Designing a minibinder against a Pasteurella CDI immunity protein

This site on a Pasteurella CDI immunity protein domain-containing protein posed a mixed chemical problem: a binder had to cover nonpolar strand residues, meet exposed loop backbone and accommodate a rim rich in acidic side chains. All structures and outcomes here were a computer model's predictions about the interface, and none was measured in a lab.

Target sequence: MKYLYELKNNFENKKAFDLYYALKEILKEKRMSFNEIIFEFSQGLSVISGAYTILLDEDWDTPSDYGTVEIYIGETSTILDIETYVLLVESVCENYLNYHPEDKERIDKYIDKINERYAEFFDK

Starting binder, a 70-residue helical design: SIREVFKALSELAAQLPGEASDDLAQRLYREIKAGKAQGLSNDEILENIRQIAAVYIPRTRAERARRGLN

This is the structural model for those sequences.
Amino acid sequence: MKYLYELKNNFENKKAFDLYYALKEILKEKRMSFNEIIFEFSQGLSVISGAYTILLDEDWDTPSDYGTVEIYIGETSTILDIETYVLLVESVCENYLNYHPEDKERIDKYIDKINERYAEFFDK
Amino acid sequence: SIREVFKALSELAAQLPGEASDDLAQRLYREIKAGKAQGLSNDEILENIRQIAAVYIPRTRAERARRGLN
């Protein structure tokens, strides 16, 4: 998982350490692959694994929440704006493809869907 | 709010270790989705997942204890 470990400081600098930590622990447990996680993100579907939850917009029910991502690690929570989430996900996907170029077509398709899904939050 | 429901899911799943934690998390997530499909309020869904966990957690701990697990 060098593609993720190399970006630890990027996550920290964006005040998104809990997203980094949740991704790291979910991938370490091997219950979901990187490709499966990015697929869920491309559909706006929450990623839930044990005590780790990355809560996304398909599970939100209040319009004021749709521009956010929330990370739960047991009893703790962190809220991210959707723009920060998208930029970090794109960065980790780009670095992932440096190590796994065989997945380029699939990951690029997921990134296109992520960008389309959240486009309104970047220009407004 | 639905935030309270998902926060409770994460807190409850954290009470079990390893794969048992994920088994509970997935069970509670299925209950959340079923409740939303049934039109239940977030408070009703929250109460349902708390009730499920209240049975699930001690039963799982007892089963693990019989198998010599923590």
């Amino acid at each position: 998982m060098k593609y993720l470990y190399e970006l630890k400081n990027n996550f920290e600098n964006k005040k998104a350490f809990d997203l980094y930590y949740a991704l790291k622990e979910i991938l370490k447990e091997k219950r979901m692959s990187f490709n499966e996680i990015i697929f869920e993100f491309s559909q706006g579907l929450s990623v839930i694994s044990g005590a780790y939850t990355i809560l996304l917009d398909e599970d939100w029910d209040t319009p004021s929440d749709y521009g956010t991502v929330e990370i739960y690690i047991g009893e703790t929570s962190t809220i991210l704006d959707i723009e920060t989430y998208v930029l970090l996900v794109e960065s980790v996907c780009e670095n992932y493809l440096n190590y796994h170029p065989e997945d380029k077509e699939r990951i690029d398709k997921y990134i296109d869907k992520i960008n389309e899904r959240y486009a309104e939050f970047f220009d407004k | 709010s639905i935030r309270e429901v998902f926060k409770a899911l994460s807190e409850l799943a954290a009470q079990l270790p390893g794969e048992a934690s994920d088994d509970l998390a997935q069970r509670l997530y299925r209950e959340i989705k079923a409740g939303k499909a049934q039109g239940l309020s977030n408070d009703e869904i929250l109460e349902n997942i708390r009730q499920i966990a209240a049975v699930y957690i001690p039963r799982t701990r007892a089963e693990r204890a019989r198998r010599g697990l923590n």

The binder faced the target mainly with helix 1 (interface positions 2 to 14) and helix 2 (19 to 36). Each variant was built on the baseline, the best design up to then. All mutations were in the binder.

The variant with p.Arg3Asn, p.Ser10Trp, p.Glu11Asn and p.Ala25Asn, set against the baseline, was a far weaker predicted binder. No reliable complex emerged. Arg3 had formed salt bridges with target Asp65 and Glu70, which short, neutral asparagine could not replace. Tryptophan probably also crowded the spot where Ser10 hydrogen-bonded to the backbone of target Ala51 and Gly74.

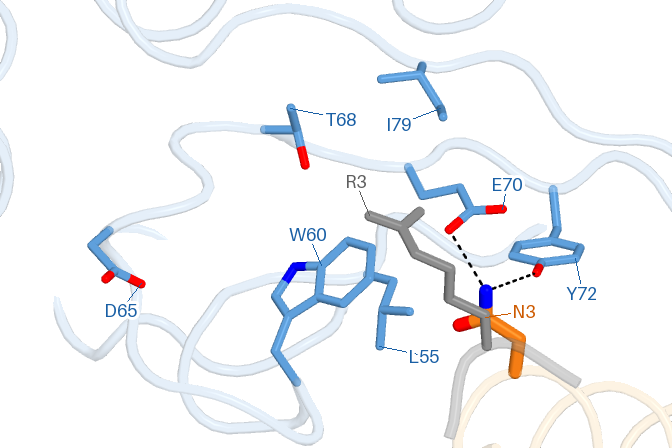
The p.Arg3Asn site near target Asp65, Thr68 and Glu70, with the old side chain gray, the new one orange and target residues blue. These views use one predicted model apiece and draw its polar contacts as dashes; the text follows the consensus of the predictions, so the two can differ.

Swapping in p.Glu11Met and p.Asp22Asn strengthened predicted binding, and both were carried forward. Asn22 kept the hydrogen bond to target Gly50's backbone but lost aspartate's salt bridge with target Arg31, which paired with binder Glu19 instead. Met11 still lay against target Glu75. Shedding negative charge near an acidic surface may have helped, though neither mutation was tested alone.

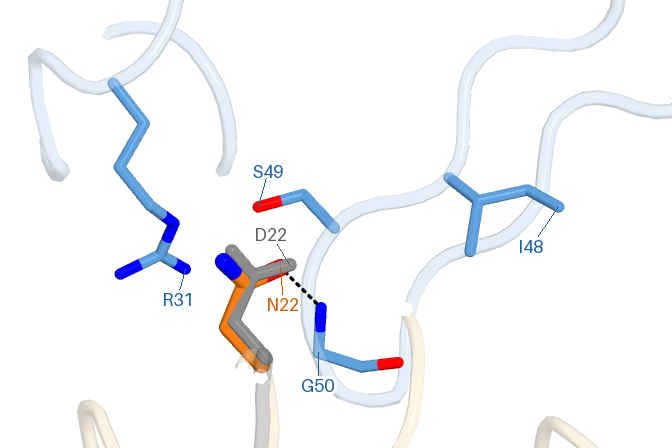
The p.Asp22Asn site with target Arg31, Ser49 and Gly50.

With p.Ala14Phe, p.Asn22Phe, p.Gln26His and p.Tyr29Arg, predicted binding deteriorated sharply. The model could not place the binder with confidence. Asn22 and Gln26 had hydrogen-bonded to the backbone of target Gly50 and Ile48, respectively. Phenylalanine's ring could make no such bond, and histidine may have fitted poorly.

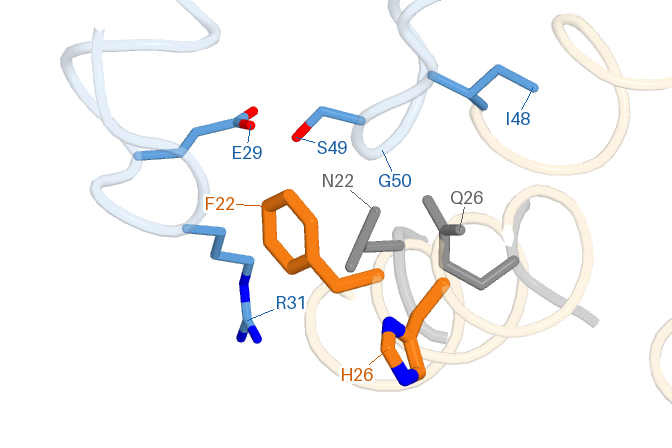
The p.Asn22Phe and p.Gln26His sites with target Arg31, Ile48 and Gly50.

The modeled outcome of p.Lys7Arg, p.Glu19Arg, p.Ala25Arg and p.Tyr29His was a greatly destabilized complex. Arg7 gained a salt bridge with target Glu70 and His29 kept a hydrogen bond to target Asp59, but position 19 lost target Arg31. The binder shifted and Ser10 lost its bonds to target backbone, perhaps because Arg25 could not fit where alanine had rested on target Gly50.

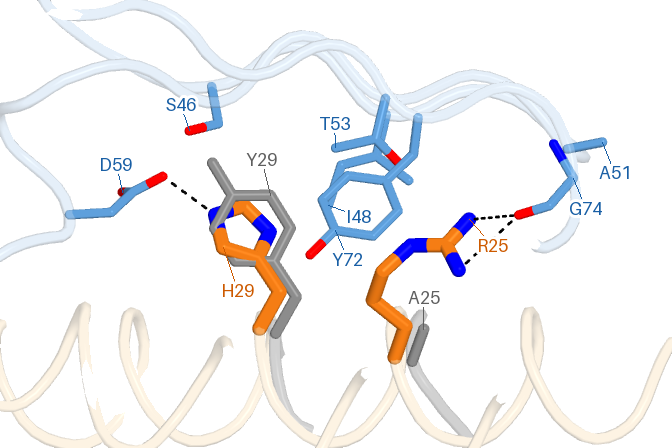
The p.Tyr29His and p.Ala25Arg sites with target Asp59, Tyr72 and Gly74, the old binder laid onto the new pose.

When p.Ser21Val and p.Gln26Phe were modeled, the complex was strongly destabilized. Its arrangement became uncertain. Ser21 had only grazed target Gly50 and Ala51, so losing Gln26's hydrogen bond to target Ile48 seemed the likelier cause.

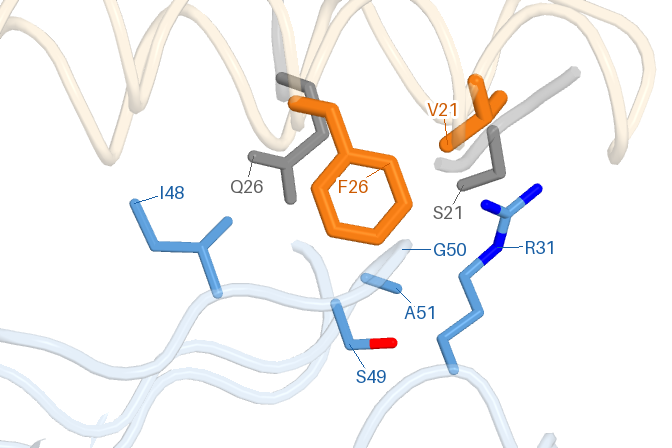
The p.Gln26Phe and p.Ser21Val sites with target Ile48, Gly50 and Ala51.

The variant carrying p.Phe6Trp, p.Lys7Tyr, p.Ala14Tyr and p.Ser21Leu was predicted to bind far worse than the baseline. It had no dependable docking position. Phe6 had nestled among target Ile48, Leu55, Asp59 and Tyr72, with Lys7 also against that tyrosine. Every replacement was bulkier, suggesting overcrowding.

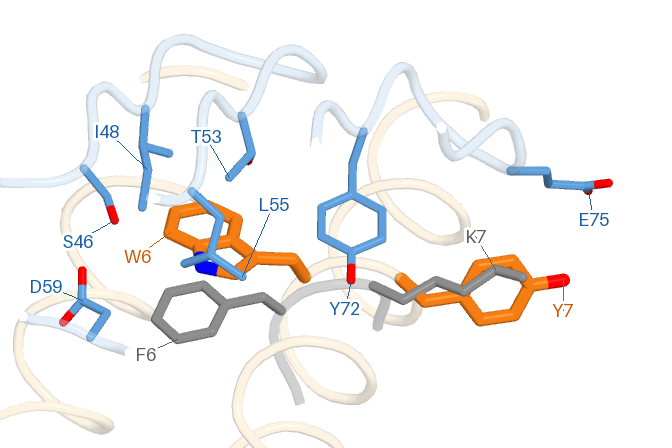
The p.Phe6Trp and p.Lys7Tyr sites with target Ile48, Leu55 and Tyr72, the variant laid onto the earlier pose.

Set against the baseline, the p.Lys7Ala and p.Tyr29Phe variant was a much weaker predicted binder. Ala7 still touched target Tyr72 and Phe29 still met target Ile48, but the hydroxyl's bond to target Asp59 was gone. Binder Lys33 picked up that aspartate, apparently without making up for the lost hydroxyl or the shortened side chain at 7.

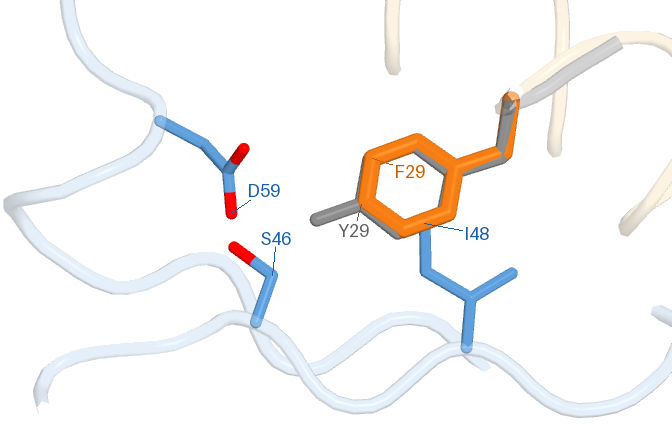
The p.Tyr29Phe site with target Ser46, Ile48 and Asp59.

Introducing p.Phe6Tyr, p.Lys7Pro, p.Leu9Val and p.Ala14Glu was expected to weaken binding greatly. No trustworthy complex was found. Proline, lacking a backbone NH, may have distorted helix 1 where it met target Tyr72, obscuring any effect of the other mutations.

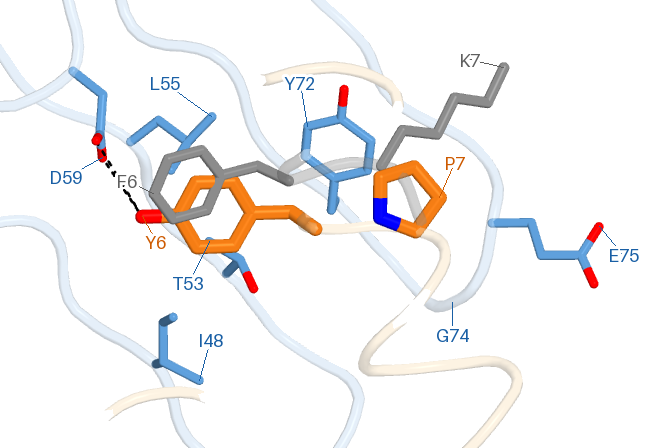
The p.Phe6Tyr and p.Lys7Pro sites with target Leu55, Asp59 and Tyr72.

With p.Phe6Tyr, p.Met11Glu, p.Ala14Ser and p.Tyr29Arg, predicted binding improved, and this became the baseline. Tyr6 kept phenylalanine's contacts and added a hydrogen bond to target Asp59. Arg29 gave up its position's bond to that aspartate but stayed against target Ile48, bonded to target Ser46's backbone and formed a salt bridge with target Glu58. Binder Lys33 and Lys36 paired with target Glu58 and Asp59, respectively, while Ile2 and Arg3 left target Trp60. Contacts at 11 and 14 were unchanged.

Better pairing with the acidic loop was a plausible explanation, though no mutation was isolated. Tyr6 and Arg29 had each appeared in a much poorer variant, a reminder that a group's result need not describe each member.

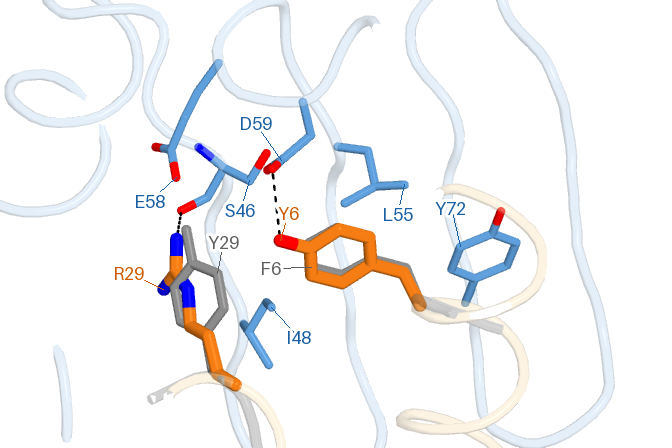
The p.Phe6Tyr and p.Tyr29Arg sites with target Ile48, Glu58 and Asp59.

The computed effect of p.Ser14Asp and p.Glu19Gln was a large destabilization. Asp14 pressed closer to target Ala51 and Gly74, and Gln19 hydrogen-bonded to target Arg31, but binder Arg29, Lys33 and Lys36 lost salt bridges to the acidic loop. A carboxylate near backbone carbonyls may have been costly; the local contacts did not explain the distant losses.

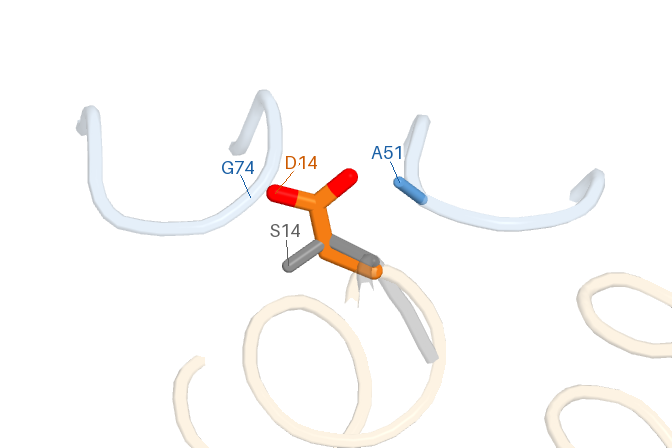
The p.Ser14Asp site with target Ala51 and Gly74.

When p.Glu11Arg and p.Asn22Ala were modeled, the complex became far less stable. Arg11 touched target Glu75 without forming a salt bridge, and Ala22 could not bond to target Gly50. Gln26 also lost its bond to target Ile48, and Tyr6 left target Tyr72. Ile2's new contacts with target Asp59 and Asp61 apparently did not compensate.

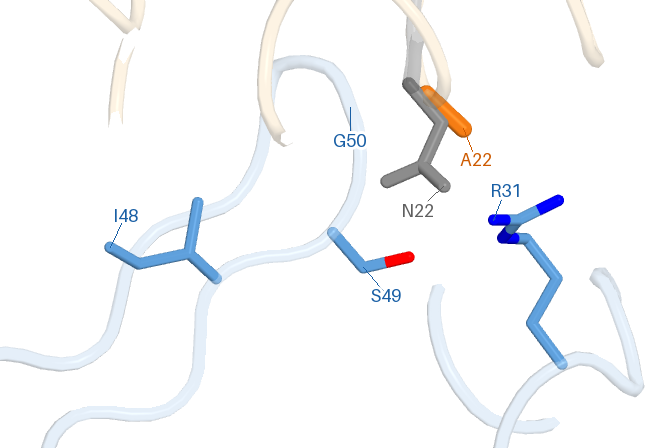
The p.Asn22Ala site with target Arg31, Ser49 and Gly50.

The p.Ser14Val and p.Arg29Lys variant was a far worse predicted binder than the baseline. Lys29 kept the charge and the contact with target Ile48 but lost the links to target Ser46 and Glu58, and Lys33 also lost that glutamate. Arginine's longer, forked side chain probably mattered, although Val14, now against target Ala51 and Gly74, could have contributed.

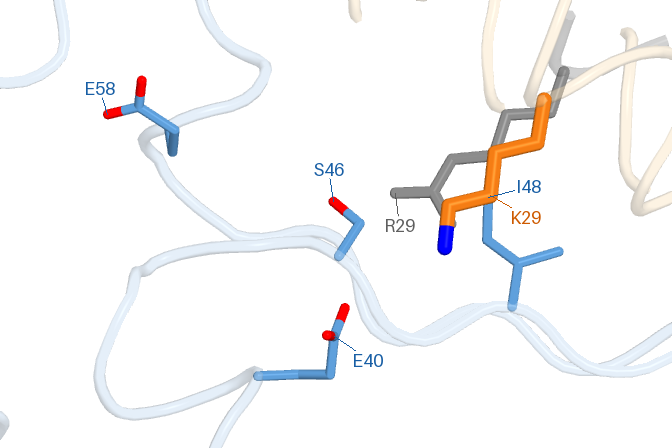
The p.Arg29Lys site with target Ser46, Ile48 and Glu58.

Compared with the baseline, the variant with p.Arg3Pro, p.Asn22Arg, p.Arg29Val and p.Lys36Met had much weaker predicted binding. The model settled on no clear arrangement. Three basic side chains that had paired with target Asp65, Glu70, Glu58 and Asp59 were gone, and Arg22 risked repelling target Arg31.

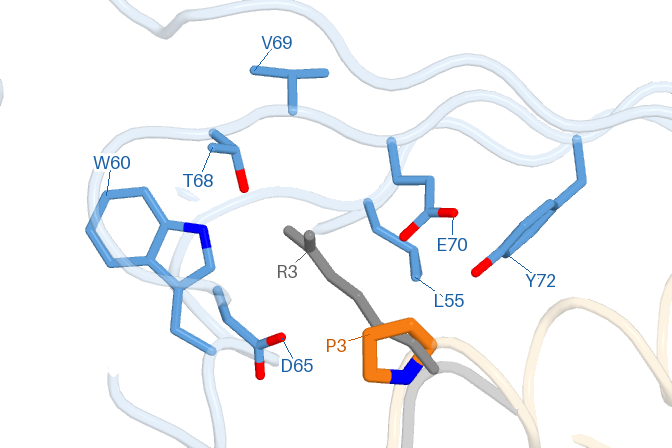
The p.Arg3Pro site with target Asp65, Thr68 and Glu70, the variant laid onto the earlier pose.

Swapping in p.Ala13Leu and p.Arg29Gln left a far weaker predicted binder. Its placement was unreliable. Neutral glutamine could not keep the salt bridge with target Glu58, and leucine may have crowded target Gly50 and Ala51, which Ala13 had only brushed.

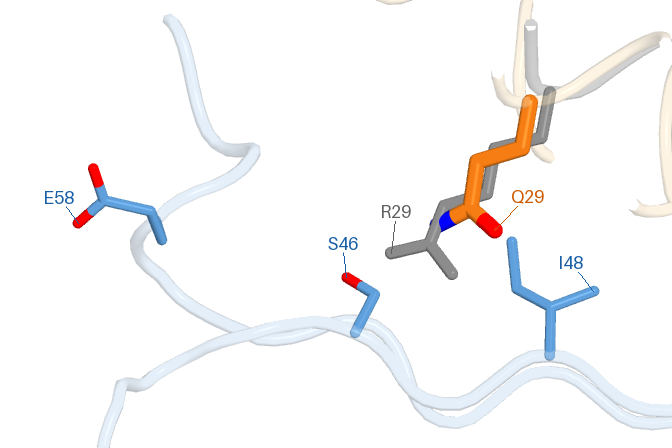
The p.Arg29Gln site with target Ser46, Ile48 and Glu58.

With p.Lys7Gly, p.Ser10Tyr, p.Ala13Leu and p.Asn22Asp, predicted binding fell steeply. No convincing complex formed in the model. Tyrosine probably overfilled Ser10's niche by target Ala51 and Gly74, and glycine could have loosened helix 1. Asp22, tolerated in the starting design, was a less likely main cause.

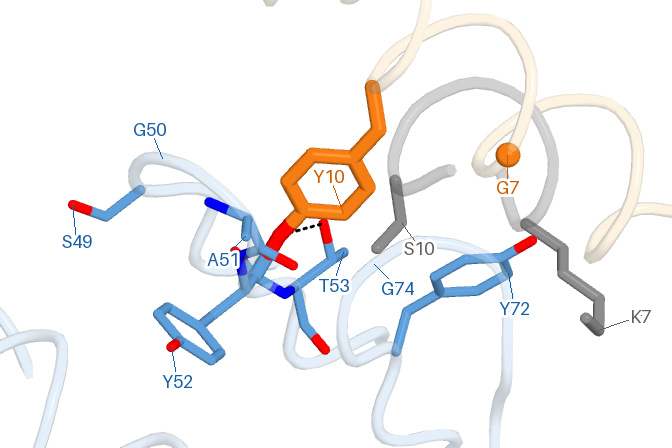
The p.Ser10Tyr and p.Lys7Gly sites with target Ala51, Tyr72 and Gly74.

The predicted outcome of p.Lys7Glu and p.Leu9Pro was severe destabilization. The binder's position was left unresolved. Glu7 put negative charge where lysine had lain on target Tyr72, near the target's acidic residues. Leu9 had hardly met target Ile48 and Thr53, so any harm from proline probably came through the helix.

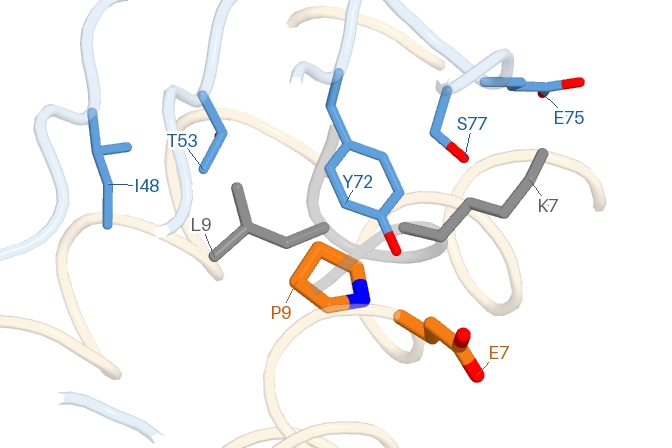
The p.Lys7Glu and p.Leu9Pro sites with target Ile48, Tyr72 and Glu75.

When p.Ile2Phe, p.Arg3Glu, p.Glu19Arg and p.Lys33Gln were modeled, the complex was greatly destabilized. No docking could be trusted. Glu3 would have faced like charges at target Asp65 and Glu70, as would Arg19 at target Arg31, while Gln33 could not keep the salt bridges to target Glu58 and Asp59.

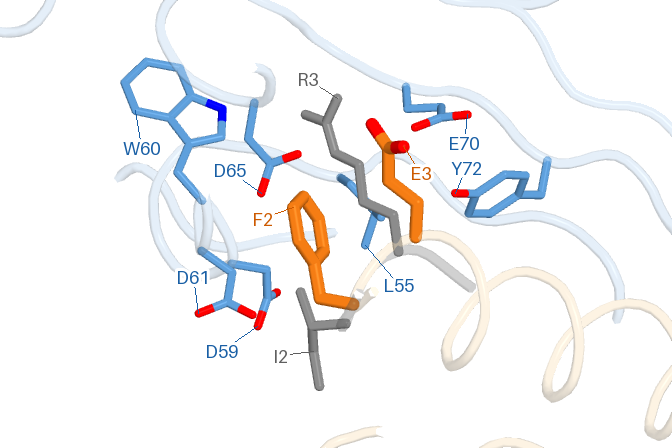
The p.Arg3Glu and p.Ile2Phe sites with target Asp61, Asp65 and Glu70, the variant laid onto the earlier pose.

The best design overall was the ninth variant, which differed from the start by p.Phe6Tyr, p.Ala14Ser, p.Asp22Asn and p.Tyr29Arg, position 11 having returned to glutamate. It was predicted to bind far better than the start, with a confidently modeled interface.

Final sequence: SIREVYKALSELASQLPGEASNDLAQRLRREIKAGKAQGLSNDEILENIRQIAAVYIPRTRAERARRGLN

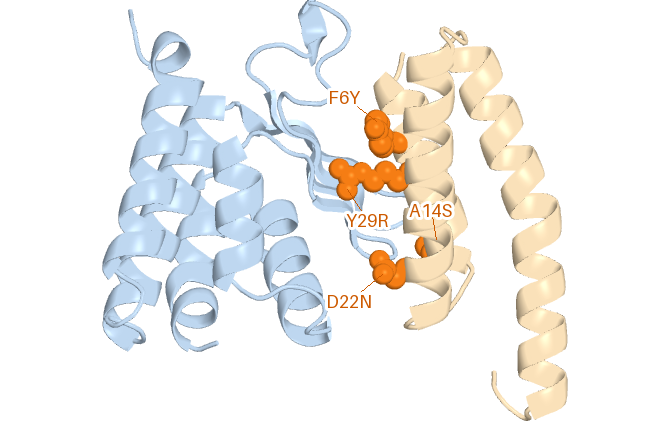
The whole final complex, target pale blue and binder pale orange, with side chains that differ from the start as orange spheres.

Because mutations always came in groups, the preferences at single positions remained inferences. The predictions favored basic binder residues facing the acidic rim: Arg3 at target Asp65 and Glu70, and Arg29, Lys33 and Lys36 at target Glu58 and Asp59. In the center they favored Tyr6, with its ring among target Ile48, Leu55 and Tyr72 and its hydroxyl on target Asp59, and Lys7 alongside. Exposed target backbone suited small Ser10 and the amides Asn22 and Gln26, with little bulk at binder positions 13, 14 and 25. The predictions disfavored large side chains against the target's glycine-containing loops, proline or glycine in helix 1, the loss of backbone hydrogen bonds, and removal or reversal of the charges facing the acidic rim.